This site on a nuclear transport factor 2 family protein from Pseudomonadota poses a mixed chemical problem. A binder must cover a greasy, phenylalanine-rich patch of helix and strand while also accommodating loops that present acidic side chains and polar backbone.

Target sequence: MSEIKPGTRATQSVLDHHLNAFPQGIEELLKDYDESSALVTPDKTFKGRKEIEGFFQAFLDGADPAFWPAFRITSMSTVGEVAYLVWEAKPFVPMATDTLYVRDGKIAVQTFTAFSA

Starting nanobody (VHH) sequence: EVQLVESGGGLVQPGGSLRLSCAASGFDISLYNMSWVRQAPGKGLEWIGVILFFGVSLYNPSLKSLVTISRDNSKNTLYLQMNSLRAEDTATYYCARVKGKGGYGDYNALDIWGQGTTVTVSS

Folding the sequences together gives this model.
């Protein structure tokens, strides 16, 4: 008898893929998003795959090589269809949070907030 | 056409504050790291800081207590708030777009520059 709820396991799998897709590039990153997806940040909401591609392409293009070795997840939890993480990549990102609402194996809504020191 | 236009410069007394603006056109600043740089009369360029496209700002350590970089993505505009101004802060102030990686003190990473706005700190 499984002790793991199906929604939580599917959600964790999407989060894991999202995190592992960054070194593989934009095409792999976009597999987790569709036309109904939204990425909400404090300054702008990116709606649909094209705008979300723009966000992640900017991230991949602009990230300092030292960013990736400095990346650390400091907190991670998954409840039902929602994944939440806190991370850092100092000195570039002292702290950031992401929330992923996962539906049908895709990220339907993601929030992203990075905090300055 | 890609363009950056600074404004808000002028004469200010020592101890005063000033907010500079940088209006961008032809591209979306929410997708680029953006930088402020200044040049005092007769001196070389001095990097002030960068705002990363996701909103985190990094500063020249020697200026960190004096400046704040911010932006309003809905107005496609970058800002530099300067406080407690001193005579040595007299300079032409430029905003610039970062092409690709970098923006921390690497002037070769800056591909589009504004014309600059002049700040004079004097009695």
């Amino acid at each position: 008898m499984s002790e793991i709820k199906p929604g939580t396991r599917a959600t964790q799998s999407v989060l894991d893929h999202h995190l592992n897709a960054f070194p593989q590039g934009i095409e792999e990153l976009l597999k987790d998003y569709d036309e109904s997806s939204a990425l909400v940040t404090p300054d702008k909401t990116f709606k649909g795959r094209k705008e979300i591609e723009g966000f992640f392409q900017a991230f991949l293009d602009g990230a300092d090589p030292a960013f990736w070795p400095a990346f650390r997840i400091t907190s991670m939890s998954t409840v039902g269809e929602v994944a939440y993480l806190v991370w850092e990549a100092k000195p570039f990102v002292p702290m950031a949070t992401d929330t992923l609402y996962v539906r049908d194996g895709k990220i339907a809504v993601q929030t992203f907030t990075a905090f300055s020191a | 056409e890609v363009q950056l236009v600074e404004s808000g410069g002028g004469l200010v007394q020592p101890g005063g504050s000033l907010r500079l603006s940088c209006a961008a056109s032809g591209f979306d600043i929410s997708l680029y790291n953006m930088s402020w740089v200044r040049q005092a009369p007769g001196k070389g360029l001095e990097w002030i800081g960068v705002i990363l496209f996701f909103g985190v700002s990094l500063y020249n350590p020697s200026l960190k207590s004096l400046v704040t970089i911010s932006r309003d993505n809905s107005k496609n505009t970058l800002y530099l708030q300067m406080n407690s101004l001193r005579a040595e802060d007299t300079a032409t102030y430029y905003c610039a777009r970062v092409k690709g990686k970098g923006g921390y003190g690497d002037y070769n990473a800056l591909d589009i520059w504004g014309q600059g706005t002049t700040v004079t700190v004097s009695s």

Nobody has measured binding here; every structure and outcome is a computed prediction. Residues are numbered sequentially along each chain, without an antibody scheme. Each round makes one change in a binding loop (CDR) of the baseline, the best design so far, and compares the two.

## Round 1: CDR2

Which way does affinity move with Leu52Phe?

Prediction: Downward. The binder's Leu52 only grazes target Phe92, and with phenylalanine the complex cannot be placed reliably. The ring may be too bulky, though no dependable contacts confirm this. Leu52 stays.

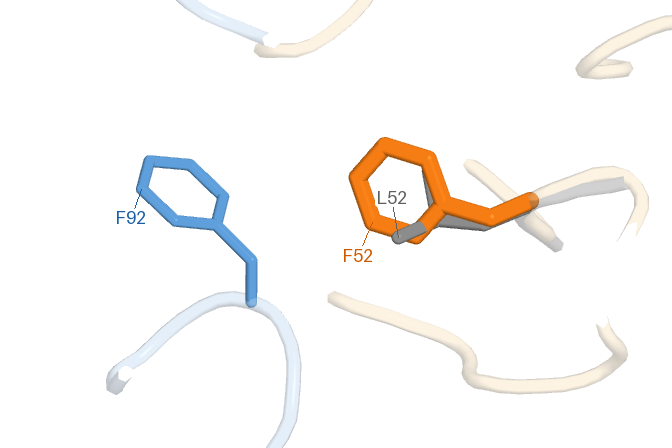
Leu52Phe beside target Phe92, with the old side chain gray, the new one orange and target residues blue. Each close-up shows one of several predicted models, with close polar atoms joined by dashes; the description keeps to bonds found in a majority of the models.

## Round 2: CDR3

Does Gly100Pro leave binding intact?

Prediction: Yes, and it improves it. Glycine skims target Asp61 and Gly62, whereas proline rests against Asp61. The binder's Lys101 gains a salt bridge to that aspartate, and its Tyr104 gains hydrogen bonds to the target backbone at Gly62 and Asp64. Proline's rigid ring plausibly steadies the loop. Pro100 joins the baseline.

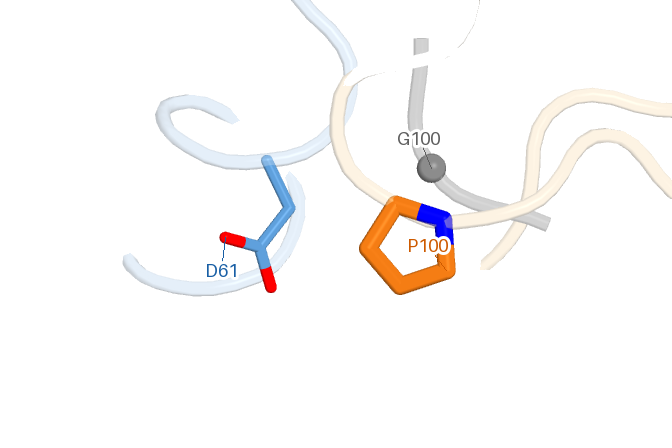
Gly100Pro with target Asp61.

## Round 3: CDR3

Is the Gly102Arg variant the better binder?

Prediction: No, it is worse. Glycine brushes target Asp61, and arginine, despite its complementary charge, only brushes Asp61 and Gly62. The binder loses the Lys101 salt bridge and Tyr104 hydrogen bonds, suggesting a disturbed loop. Gly102 stays.

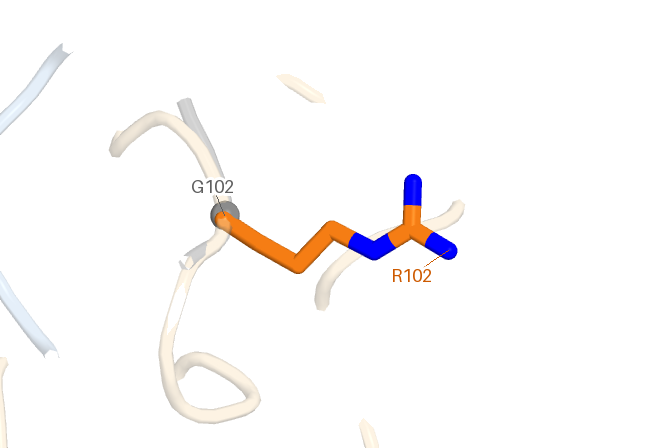
Gly102Arg, with no target residue near enough to draw.

## Round 4: CDR3

How does binding fare with Gly103Asp?

Prediction: It is impaired. Glycine lies at the edge of target Asp64, and aspartate puts a second negative charge there. Repulsion probably explains why binder Tyr104 loses its packing against Asp64 and its hydrogen bonds. New bonds from binder Ser30 and Asn73 to target Lys44 and Asp43, respectively, do not compensate. The change is dropped.

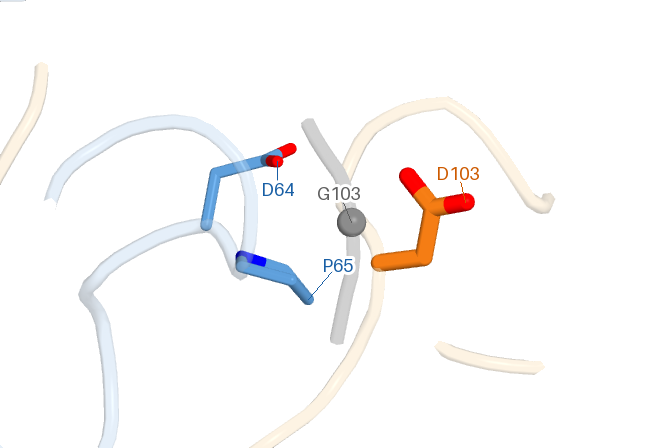
Gly103Asp with target Asp64 and Pro65.

## Round 5: CDR2

Where does Val56Tyr take affinity?

Prediction: Steeply downward. The binder's compact valine sits against target Ala114, while tyrosine yields no trustworthy binding arrangement. There may be too little room for a ring beside this strand. Val56 stays.

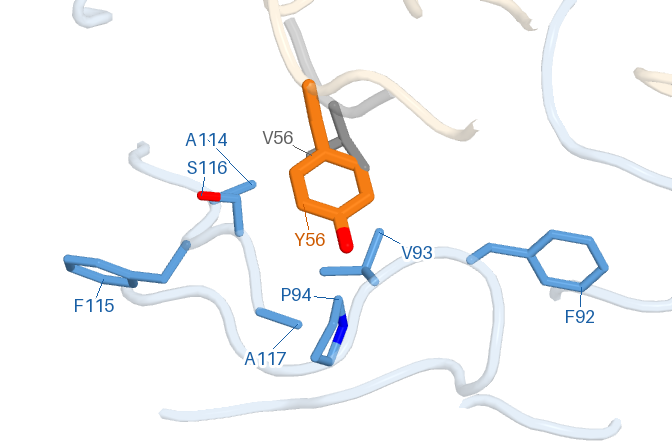
Val56Tyr with target residues including Phe92, Val93 and Ala114.

## Round 6: CDR2

Does Leu58Met preserve binding?

Prediction: No, it impairs it. Leucine presses against target Phe92, but methionine makes only glancing contact with Pro91 and Phe92. Binder Tyr104 also loses a hydrogen bond to the backbone of target Asp64. Branched leucine seems to cover the ring better, and it stays.

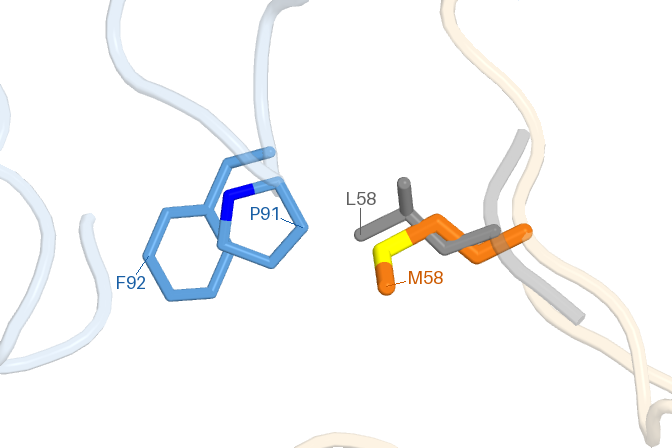
Leu58Met with target Pro91 and Phe92.

## Round 7: CDR2

Does Ser57Ile make a better binder?

Prediction: Yes. The baseline's serine hardly meets target Ser116, whereas isoleucine bonds to it through its own backbone, a hydrogen bond also present in the starting design. Isoleucine branches at its beta carbon, which may favor a suitably extended backbone. Ile57 is carried forward.

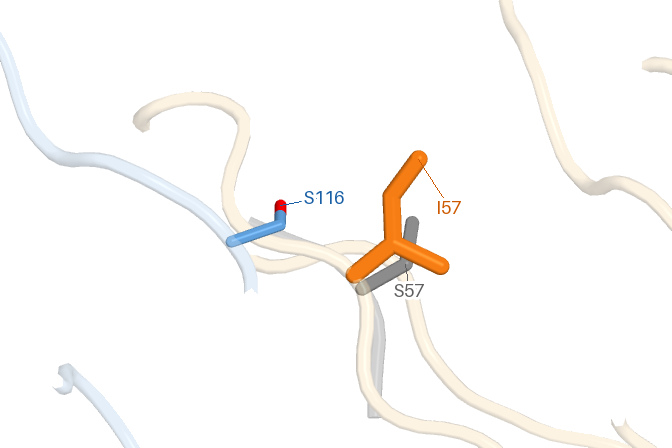
Ser57Ile with target Ser116.

## Round 8: CDR2

What is the binding outcome of Phe53Tyr?

Prediction: Severely impaired binding. Both rings lie against target Phe55, Ala58 and Phe59, and tyrosine adds hydrogen bonds to the backbone of Phe55 and Phe59. However, binder Leu31 loses its packing against target Ala58, and binder Tyr104 its bond to target Gly62. Fitting a hydroxyl into this greasy patch may cost more than the new bonds repay. Phe53 stays.

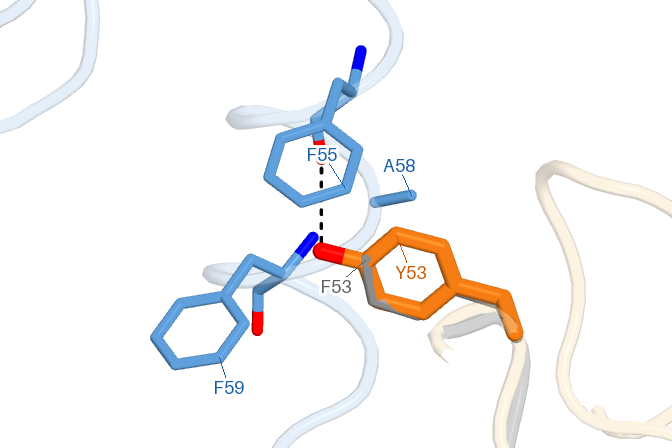
Phe53Tyr with target Phe55, Ala58 and Phe59.

## Round 9: CDR2

Which way does affinity move with Ile57Thr?

Prediction: It stays about level. Both residues make the backbone hydrogen bond to target Ser116. Threonine is also beta-branched, suggesting that shape matters more here than polarity. The baseline keeps isoleucine.

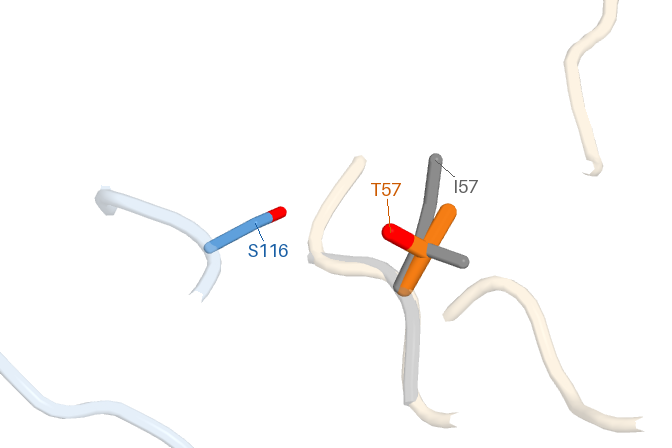
Ile57Thr with target Ser116.

## Round 10: CDR3

Does Pro100Gly leave binding intact?

Prediction: No, it greatly impairs it. Packing against target Asp61 fades to light contact with Asp61 and Gly62. Binder Asn33 and Tyr104 lose hydrogen bonds to target Gly62, and Tyr104 another to target Asp64. Although binder Lys101 now leans on target Pro65, the losses fit a looser loop. Proline stays.

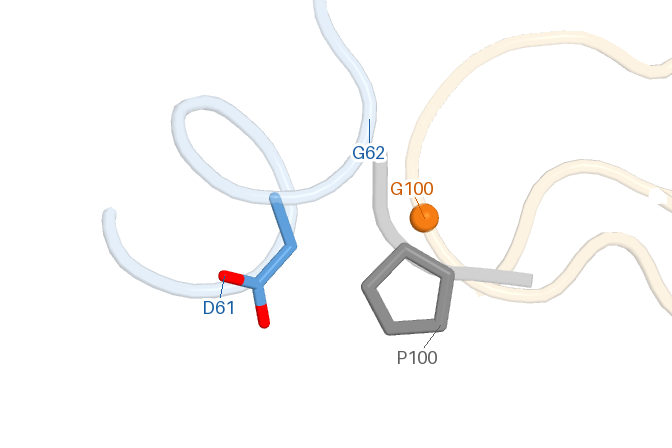
Pro100Gly with target Asp61 and Gly62.

## Round 11: CDR2

Is the Ile57Gln variant the better binder?

Prediction: No, it is worse. Glutamine keeps the backbone hydrogen bond to target Ser116 and adds another to that serine, but binder Tyr104 loses its bond to target Gly62. Like serine, glutamine lacks a beta branch, which may explain why both trail isoleucine. Ile57 stays.

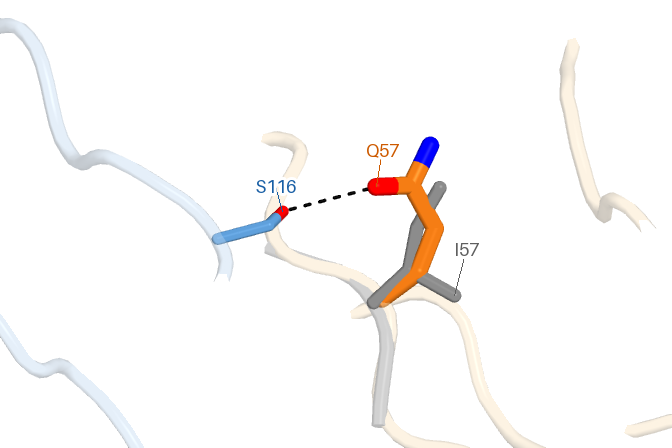
Ile57Gln with target Ser116.

## Round 12: CDR1

How does binding fare with Asn33Tyr?

Prediction: It is badly impaired. Asparagine hydrogen-bonds to the backbone of target Gly62, while the tyrosine variant has no reliable placement on the target. A large ring probably cannot stand in for the short amide. Asn33 stays.

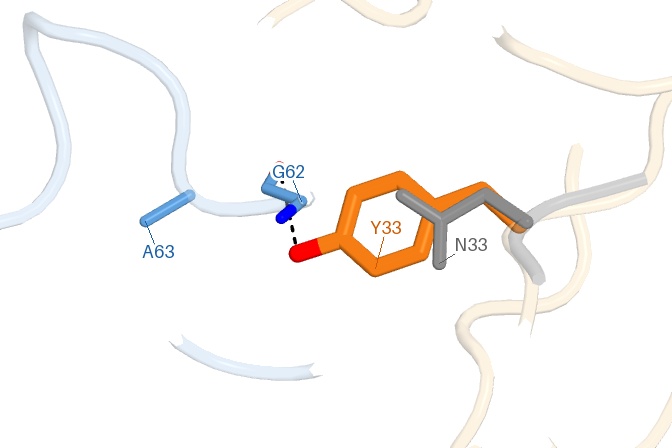
Asn33Tyr with target Gly62 and Ala63.

## Round 13: CDR1

Where does Tyr32Ser take affinity?

Prediction: Upward. Neither residue touches the target consistently, so the contacts leave this gain unexplained. Ser32 enters the baseline.

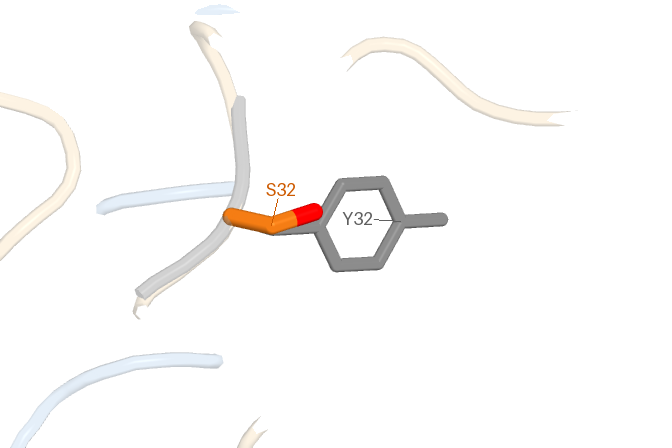
Tyr32Ser, with no target residue near enough to draw.

## Round 14: CDR1

Does Leu31Val preserve binding?

Prediction: No, it weakens it sharply. Leucine rests on target Ala58, and valine on both Phe46 and Ala58. Binder Asp28 and Ser30 also gain polar contacts with target Lys44, and binder Lys101 a salt bridge to target Asp61. These additions do not explain the drop, and they caution against judging a design by contacts alone. Leu31 stays.

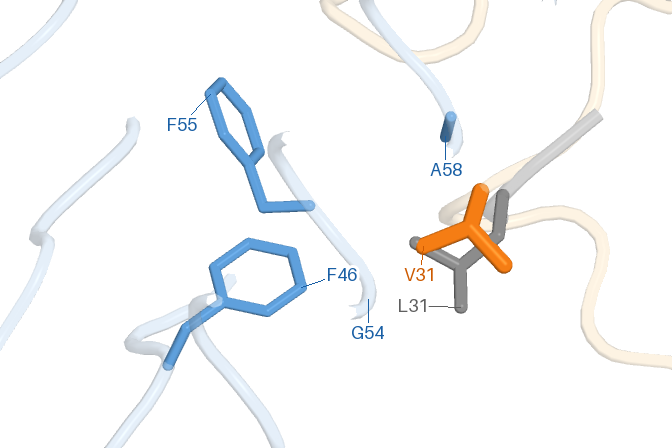
Leu31Val with target Phe46, Gly54, Phe55 and Ala58.

## Round 15: CDR3

With Ser32 now in the baseline, does Pro100Gly make a better binder?

Prediction: No, a far worse one. Proline's packing against target Asp61 again gives way to faint contact with Asp61 and Gly62, and binder Tyr104 loses hydrogen bonds to target Asp64. The repeat supports the idea that proline organizes the loop, and it stays.

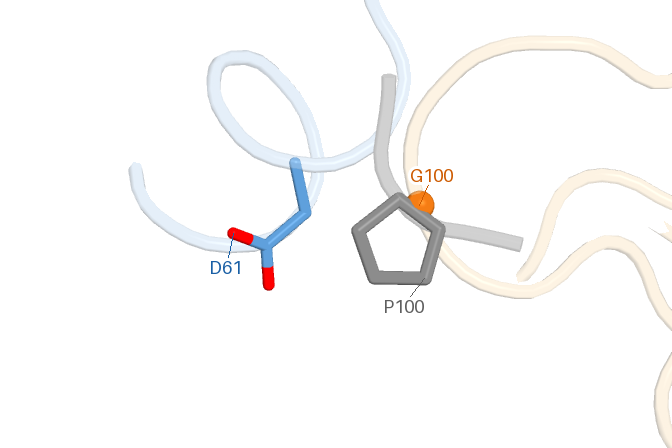
Pro100Gly with target Asp61.

## Round 16: CDR3

What is the binding outcome of Gly103Ser?

Prediction: Improved binding. Glycine merely skirts target Asp64 and Pro65, whereas serine hydrogen-bonds to Asp64. A neutral hydroxyl can donate to a carboxylate, likely explaining why serine suits this position and aspartate does not. Ser103 joins the baseline.

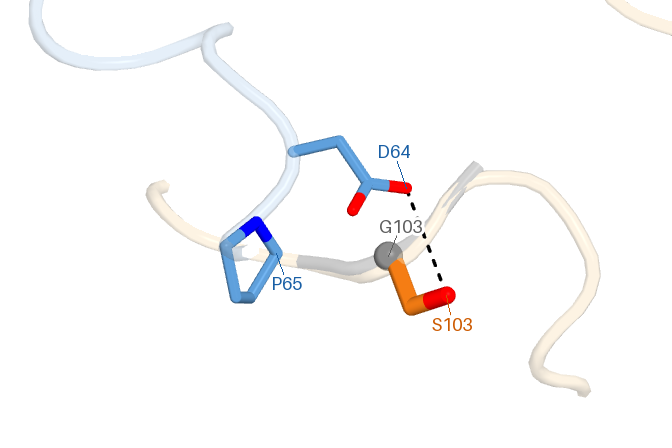
Gly103Ser with target Asp64 and Pro65.

## Round 17: CDR2

Which way does affinity move with Phe53Thr?

Prediction: Far downward. Phenylalanine spans target Phe55, Ala58 and Phe59, while threonine reaches only Ala58. Binder Phe54 picks up target Phe55, but binder Leu31 loses target Phe46. Threonine appears too small to cover this helix face. Phe53 stays.

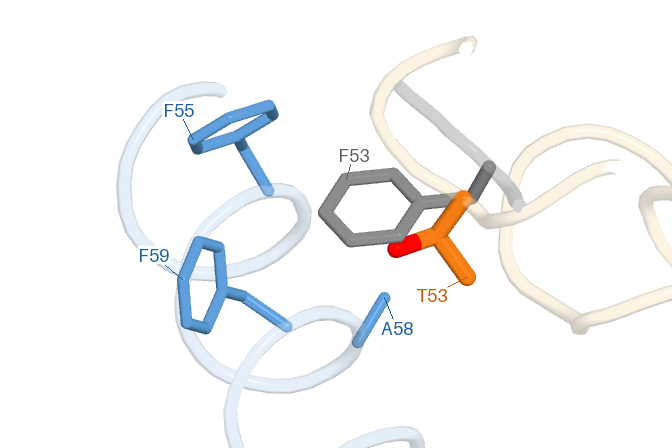
Phe53Thr with target Phe55, Ala58 and Phe59.

## What this target wants

The best design carries Tyr32Ser, Ser57Ile, Gly100Pro and Gly103Ser, and is predicted to bind far better than the start.

Final sequence: EVQLVESGGGLVQPGGSLRLSCAASGFDISLSNMSWVRQAPGKGLEWIGVILFFGVILYNPSLKSLVTISRDNSKNTLYLQMNSLRAEDTATYYCARVKPKGSYGDYNALDIWGQGTTVTVSS

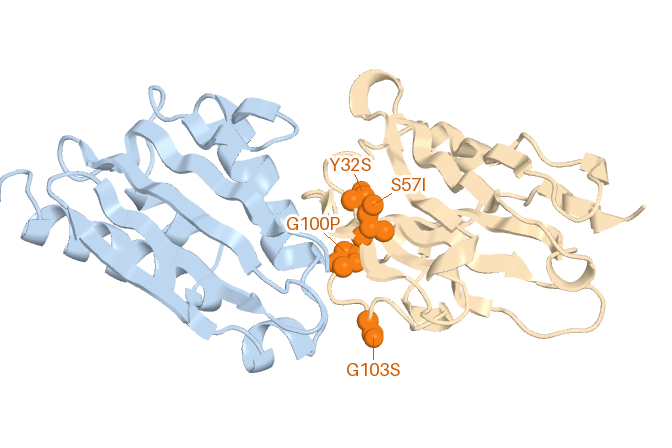
The final complex, with the target pale blue, the binder pale orange and side chains that differ from the start as orange spheres.

On the greasy patch, the predictions favor closely fitted nonpolar side chains: binder Phe53 against the helix, Leu31 by target Phe46 and Ala58, Val56 on target Ala114, and Leu58 on target Phe92. Binder Phe54 also packs into this patch, and framework Arg71 pairs with target Asp43, though neither is varied here. At binder position 57, whose backbone meets target Ser116, they favor beta-branched isoleucine or threonine.

Along the target's Asp61 to Asp64 stretch, they favor a binder with rigid Pro100, glycine at 102, and short hydrogen-bond donors at Asn33 and Ser103, while its Lys101 and Tyr104 engage the target backbone. They also prefer serine to tyrosine at binder position 32, for no evident reason.

The predictions argue against large rings at binder positions 33, 52 and 56, tyrosine or threonine at 53, valine at 31, methionine at 58, arginine at 102, and negative charge beside target Asp64. They favor an added hydrogen bond where the surrounding fit survives it.